The target is a DUF7572 domain-containing protein from Caudoviricetes.

Target sequence: MKTAIQLDTDMSMWGEGTRHYLTSDGRSLAVKVDPGVTDDEARELNKLLEELGAPFVISGKHRIVPRPTTVLECNEDGSPIDLTPVHTLPAGTPYEDALLAAGYELTE

Starting minibinder sequence: SLELGANPLKDLMEMAASVSVEEAIEFLEKGIRALEELYRQLMKSPKRNRRMINYTKMLIHQHKFVLKKVRAQQ

Modelled complex:
Amino acid sequence: MKTAIQLDTDMSMWGEGTRHYLTSDGRSLAVKVDPGVTDDEARELNKLLEELGAPFVISGKHRIVPRPTTVLECNEDGSPIDLTPVHTLPAGTPYEDALLAAGYELTE
Amino acid sequence: SLELGANPLKDLMEMAASVSVEEAIEFLEKGIRALEELYRQLMKSPKRNRRMINYTKMLIHQHKFVLKKVRAQQ
């Protein structure tokens, strides 16, 4: 079984709940366990954003909370390479299980 | 107006690729200004607004990331 270790990278660019992992075969992965916002919170944000002149809206069609857990490849510094997840897992899937689904056992 | 879905970074990158550099910069700067003011307003009640604050911070970071990439194209 291939392994992964957590790196101490500031992953705030990916949002709350994103961790950076280095795999035994040399991949850098971002695993995002996304708490999201509620439908009421998204509506409140959109109301305020409209009042503030934002040129975008937060989609109501995809405001699911909590959001699916995703595994993505990233650069060694934790920054994005490809925005398409390599794995998408059910909402609430913890980091260890997401790494296992990607073929990696979390180690220290 | 652009709709930000499950992957807002992807939506911003696609928008930036679909318009001129000047249009992308204007969009992103306008978005950042609105989001930074939103952040300030949400911080008036940080415990109540914790999830909304974190989501707003994510969007600010993502806008700034895309803006940096777009400016590098000039």
């Amino acid at each position: 079984m291939k392994t992964a270790i957590q790196l101490d990278t500031d992953m705030s660019m990916w949002g709350e709940g994103t961790r950076h992992y280095l795999t035994s075969d040399g991949r850098s992965l971002a695993v995002k366990v996304d708490p999201g916002v509620t439908d009421d919170e998204a509506r409140e944000l959109n109301k305020l954003l409209e009042e503030l002149g934002a040129p975008f809206v937060i989609s109501g069609k995809h405001r699911i909370v909590p959001r699916p857990t995703t595994v993505l490849e990233c650069n060694e510094d934790g920054s994005p390479i490809d925005l398409t997840p390599v794995h998408t897992l059910p909402a609430g899937t913890p980091y260890e299980d997401a790494l296992l689904a990607a073929g990696y056992e979390l180690t220290e | 107006s652009l709709e930000l879905g499950a992957n807002p970074l992807k939506d911003l990158m696609e928008m930036a690729a679909s318009v001129s550099v000047e249009e992308a910069i204007e969009f992103l700067e306008k978005g950042i200004r609105a989001l930074e003011e939103l952040y300030r307003q949400l911080m008036k009640s940080p415990k109540r607004n914790r999830r909304m604050i974190n989501y707003t911070k994510m969007l600010i970071h993502q806008h700034k990331f895309v803006l940096k990439k777009v400016r590098a194209q000039q």

All structures and binding changes described here are computed predictions, not laboratory measurements.

The first step makes L59E in the starting design, our initial baseline, and predicted binding is on par with it. Binder L59, in helix 3, only grazes target F56, and the glutamate finds no lasting partner. Binder R50 also loses its salt bridge to target E16, at no apparent cost. Ties leave the baseline as it is.

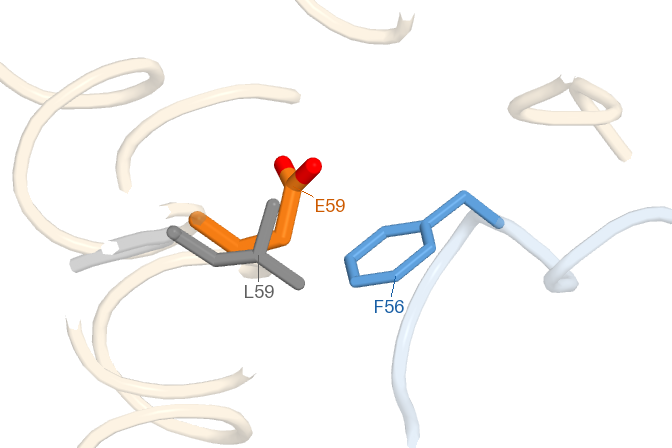
L59E near target F56, with the old side chain gray, the new one orange and target residues blue. Throughout, dashed lines are the polar contacts of just the one model drawn; some don't hold up in repeat predictions, and the text doesn't count them.

Grafting E37K and H61N onto the baseline leaves its predicted grip unchanged. In helix 2, lysine rests against target L52 just as glutamate does, suggesting that this contact uses the side chain's carbon stem more than its charge. In helix 3, N61 keeps target M13 but lets go of S12.

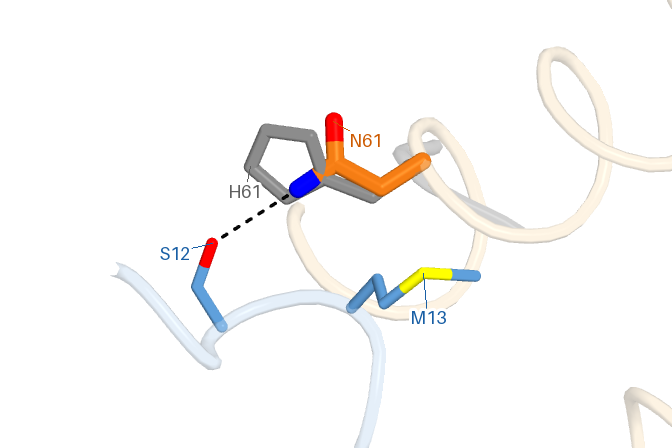
H61N beside target S12 and M13.

Carrying S45A, the binder is unchanged in predicted binding. Neither residue at this loop position holds a contact with the target. Nearby, binder N49 gains a hydrogen bond to target E41, while binder R48 loses its salt bridge to target E44.

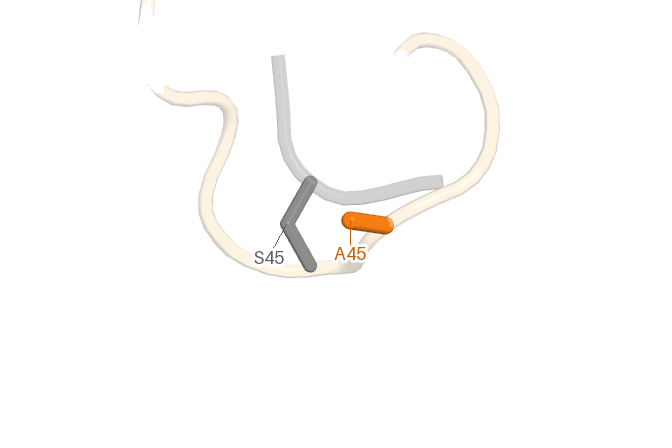
S45A, with no target residue close enough to draw.

Predicted binding after M13K and L38W is far worse than the baseline's. Binder L38, in helix 2, nestles against target L45, L48 and L49; tryptophan loses L49, and the binder shifts position. In helix 1, K13 gains a salt bridge to target D82. The large ring may fit the leucine patch poorly, though either mutation could be responsible. Both are dropped.

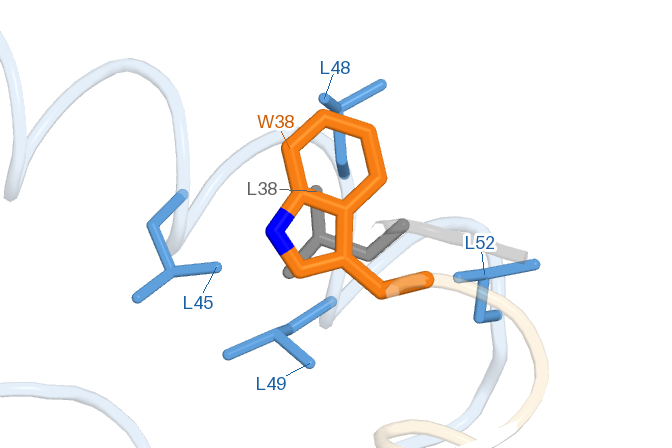
L38W among target L45, L48, L49 and L52.

Adding R48L to the baseline leaves its modelled grip about the same. The helix 3 arginine pairs with target E44, whereas leucine has no charge to offer and makes no stable contact. This salt bridge seems dispensable, as those exposed to water often are.

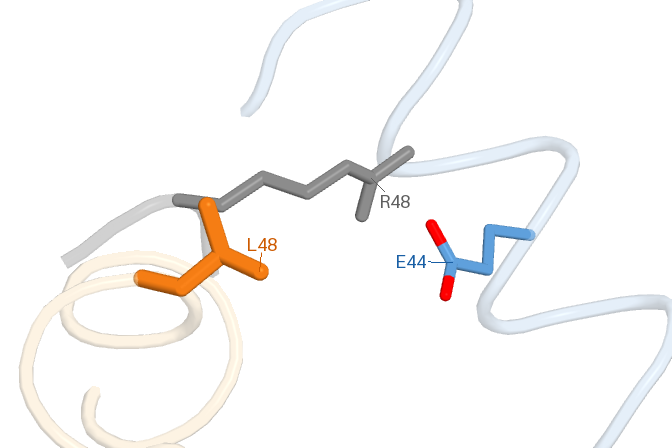
R48L near target E44.

With G5N, F27Y and F65I, the binder matches the baseline in computed binding. Loop residue 5 still only brushes target S59, and tyrosine preserves the aromatic contact between helix 2 and target P55. In helix 3, isoleucine gives up phenylalanine's packing against target M13 and P80, a loss this combination tolerates.

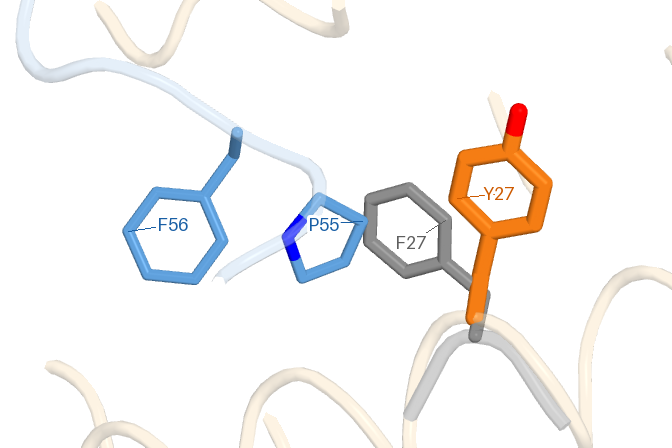
F27Y beside target P55 and F56.

Binding after Y55E, M58K and H63F, all in helix 3, is predicted to be level with the baseline's. Binder E55 keeps target V37 and L45, loses I58, and forms a salt bridge with R67 while lying near the negative D34. Binder K58 leaves target W14 and G15 and does the reverse, pairing with D34 near the positive R67. Attraction and repulsion may roughly cancel. Binder residue 63 stays against target F56.

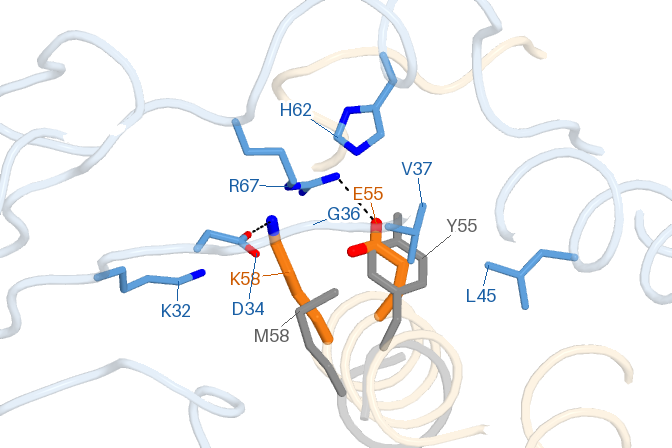
Y55E and M58K with target K32, D34, V37, L45 and R67.

Grafting on G5L, R50Y and M58R makes no real difference to the expected grip. Binder L5 now packs against target S59, while Y50 forfeits the salt bridge to target E16. Binder R58 pairs with target D34 but sits close to K32 and R67, so, like lysine here, it may pay for its new bridge in repulsion.

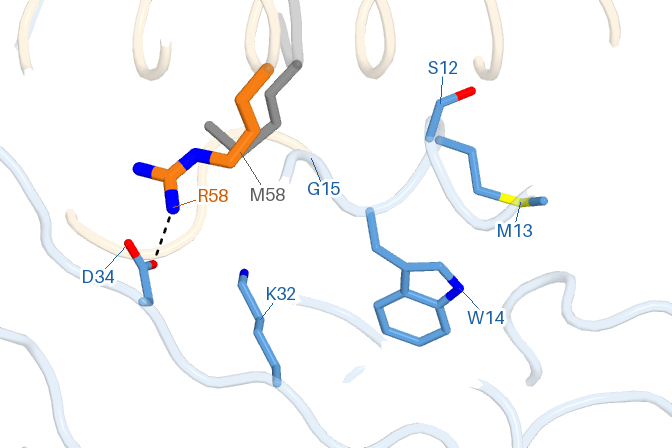
M58R with target W14, G15, K32 and D34.

Carrying G31F and L42F in helix 2, the binder is impaired in predicted binding. Both original residues contact the target only lightly. F31 reaches target L49, A54, F56 and H62, and F42 meets target L45. However, the binder shifts and loses backbone hydrogen bonds from its L2 to target P55 and its A6 to target R67. The added bulk plausibly displaces contacts worth more than those it creates.

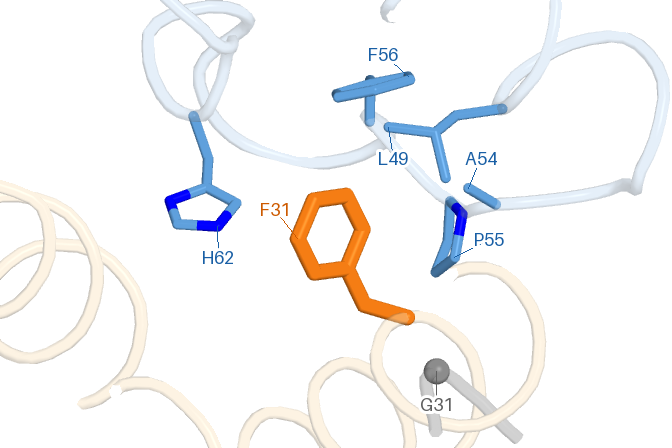
G31F among target L49, A54, P55, F56 and H62.

Computed binding after L2S is on par with the baseline's. This residue belongs to the binder strand that pairs with the target through backbone hydrogen bonds. Serine keeps the bond to target V57 but not the one to P55. Because the contact runs through the main chain, the leucine side chain may contribute little.

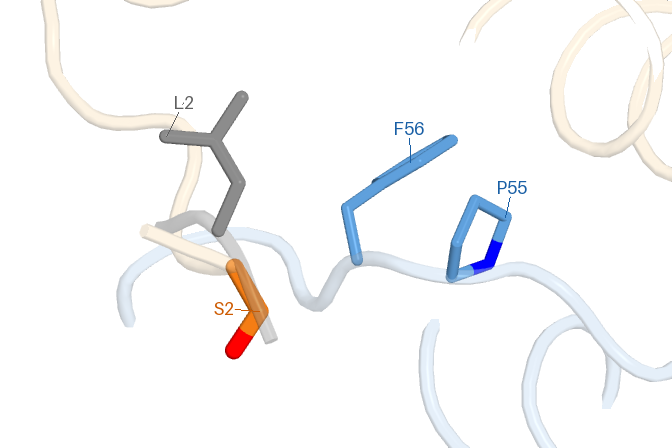
L2S near target P55 and F56.

Introducing Y55F leaves the baseline's predicted hold unchanged. Phenylalanine covers target V37, L45 and I58 as tyrosine does. The mutation removes only a hydroxyl group, which therefore appears to add little here.

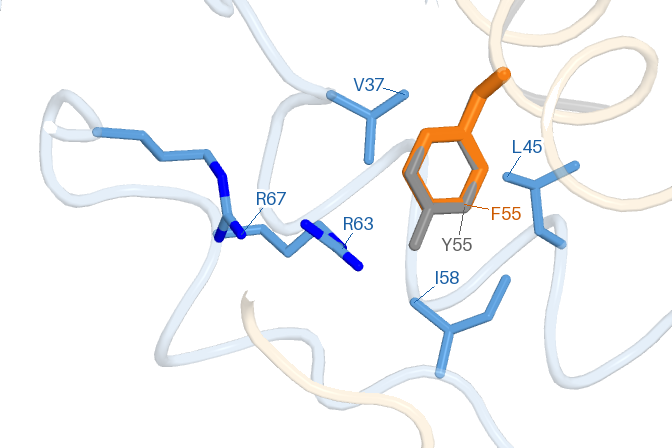
Y55F with target V37, L45, I58 and R67.

Bearing L4V, L9T and M52L, the binder is unchanged in modelled binding, although it sits differently. V4 preserves the strand's backbone bonds to target V57 and S59 and its packing against F56. In helix 1, the smaller, polar T9 abandons target M13, P80 and L83. In helix 3, binder L52 retains target E41 and L45 but loses E44. New packing of binder Y55 and M58 against target P35 may compensate.

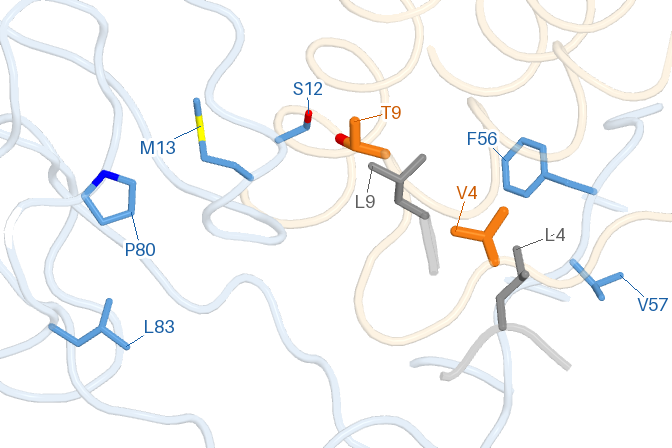
L4V and L9T with target M13, F56, V57, P80 and L83.

Predicted binding after A34V and Y55E is better than the baseline's, and this design becomes the new baseline. In helix 2, valine offers target L52 and A54 more nonpolar surface than alanine does. Binder E55 again trades target I58 for a salt bridge to R67, still near D34, and now also hydrogen bonds to target H62. Binder N54 gains hydrogen bonds to target K32 and D34. Either mutation may supply the gain, since neither is tested alone and Y55E earlier gives only a tie in different company.

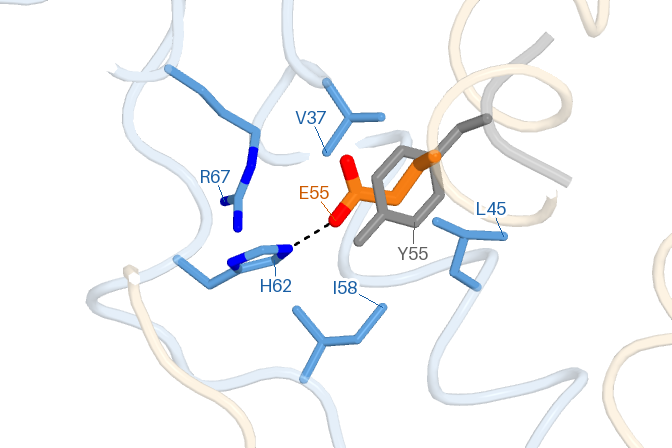
Y55E with target V37, L45, I58, H62 and R67.

Grafting G5I, L35Q and L38F onto this baseline greatly loosens its predicted grip. The binder can no longer be placed reliably, so only the old contacts can guide us. Binder G5 makes a backbone hydrogen bond to target H62, L35 lies against target F56, and L38 occupies the target's leucine patch. A polar glutamine and a bulky ring could spoil the hydrophobic face of helix 2, but the loop mutation may contribute too.

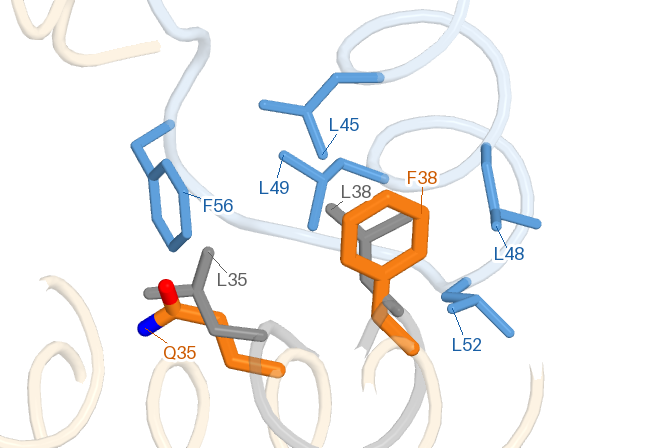
L38F and L35Q with target L45, L48, L49, L52 and F56.

Carrying T56V, the binder is improved in predicted binding, and the mutation joins the baseline. Both residues at this helix 3 position only skim target L45, so the contacts do not explain the gain. Valine replaces threonine's hydroxyl with a methyl group, which might suit nonpolar surroundings or the binder's own fold.

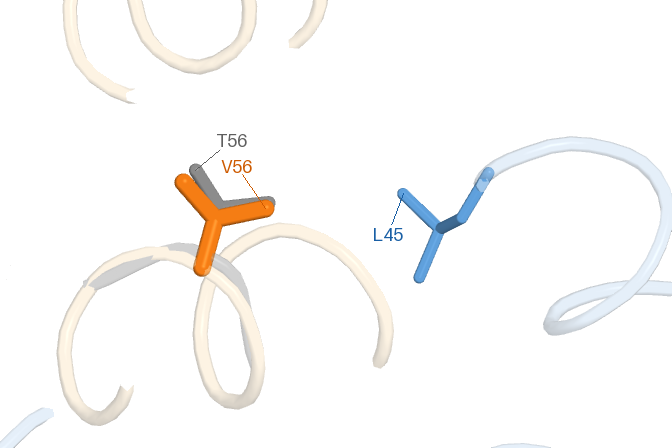
T56V near target L45.

Binding after L2F and M52I is computed to be worse than the baseline's. F2 gains packing against target F56 but loses the backbone bond to P55. Serine loses that bond without penalty, so it is an incomplete explanation. I52 keeps methionine's partners, target E41, E44 and L45, while binder E55 slips off L45. The branched isoleucine may subtly disturb helix 3, but the cause is unresolved.

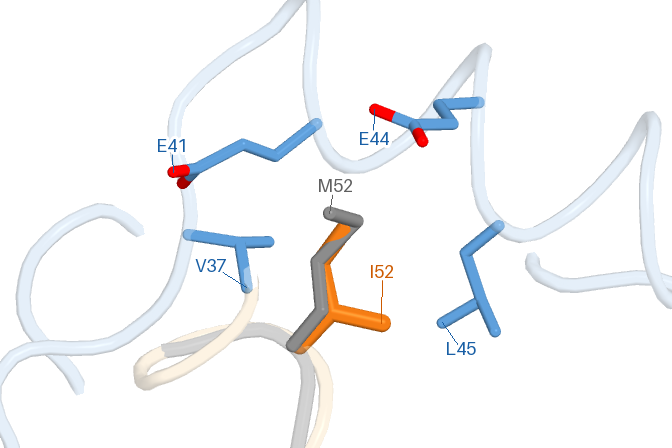
M52I with target V37, E41, E44 and L45.

Putting P8S into the baseline weakens its expected grip. The helix 1 proline rests against target R67, the salt bridge partner of binder E55, and serine keeps no dependable contact. The cost probably comes from losing that packing, the stiffness of the proline ring, or both.

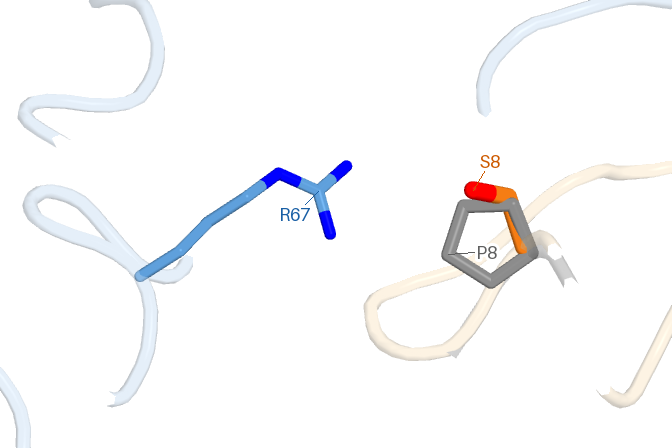
P8S near target R67.

With A6E, G31S and H63F, the binder falls below the baseline in predicted binding. Loop residue E6 keeps the backbone bond to target R67 but loses alanine's packing against I64. S31 settles against target P55 and F56, which glycine hardly reaches. F63 contacts target F56 as histidine does. These small changes reveal no clear culprit, and the baseline stays.

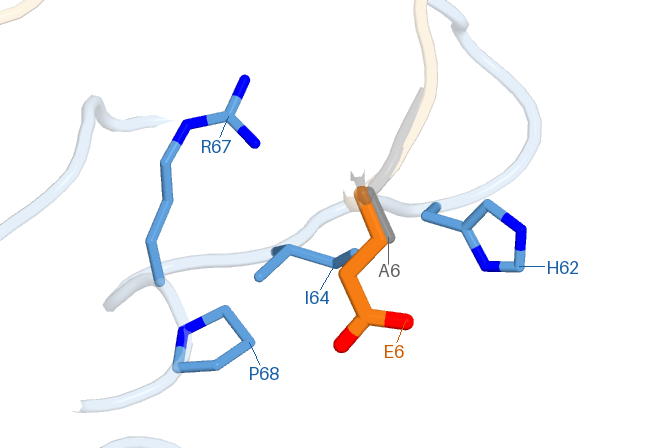
A6E with target H62, I64, R67 and P68.

Predicted binding after A6E, G31S and H61M is better than the baseline's, and all three are kept. E6 and S31 behave as in the previous step. Binder H61 hydrogen bonds to the backbone of target M13, whereas the flexible, nonpolar methionine spreads across target M13, W14, P80 and L83. The two steps differ only at positions 61 and 63, so the reversal comes from gaining M61, retaining H63, or both. The broader packing makes methionine a likely contributor.

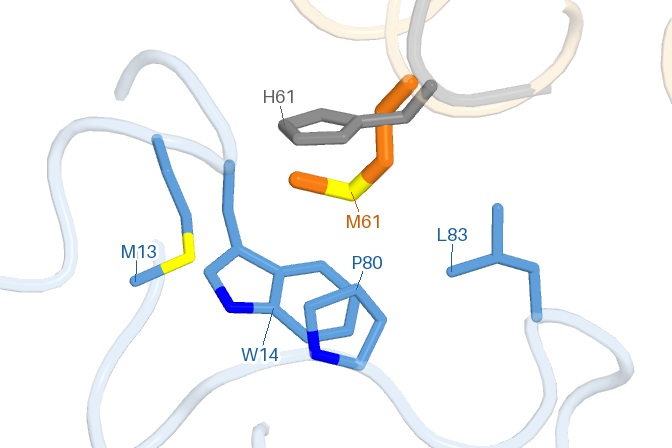
H61M among target M13, W14, P80 and L83.

This design is the best overall. It carries A6E, G31S, A34V, Y55E, T56V and H61M, and is predicted to bind far better than the start, with a confidently modelled interface.

Final sequence: SLELGENPLKDLMEMAASVSVEEAIEFLEKSIRVLEELYRQLMKSPKRNRRMINEVKMLIMQHKFVLKKVRAQQ

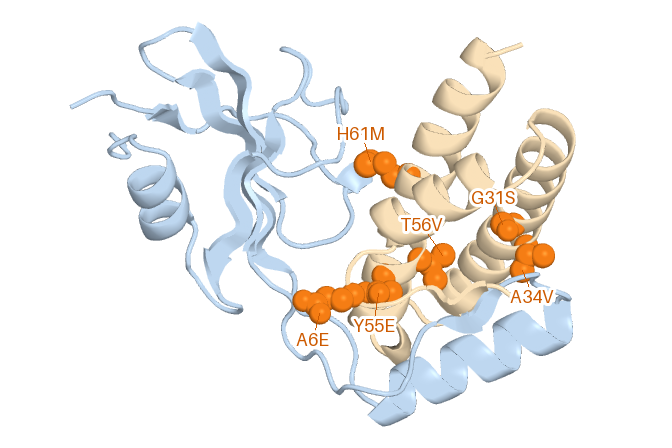
The final complex, with the target pale blue, the binder pale orange and the mutated side chains as orange spheres.

The predictions favor a binder whose residues 2 and 4 pair their backbone with target P55, V57 and S59, with a proline at 8 against target R67. Helix 2 does best with moderately sized hydrophobic residues, V34, L35 and L38, facing target L48, L49, L52, A54 and F56, and a small residue at 31. In helix 3, the favored design has methionine at 52 against target L45, valine at 56, and a flexible hydrophobic residue at 61 for the patch around target M13 and W14. Its polar N54 and E55 engage target K32, D34 and R67. Of these preferences, only proline at 8 and valine at 56 rest on single mutations.

The predictions disfavor combinations that put large aromatic rings at binder positions 31, 38 or 42 or a polar residue at 35, as well as L2F together with M52I. Salt bridges from binder positions 48 and 50 appear expendable, and adding a positive charge at 58, where both attracting and repelling target residues lie close, brings no predicted gain in the combinations tried.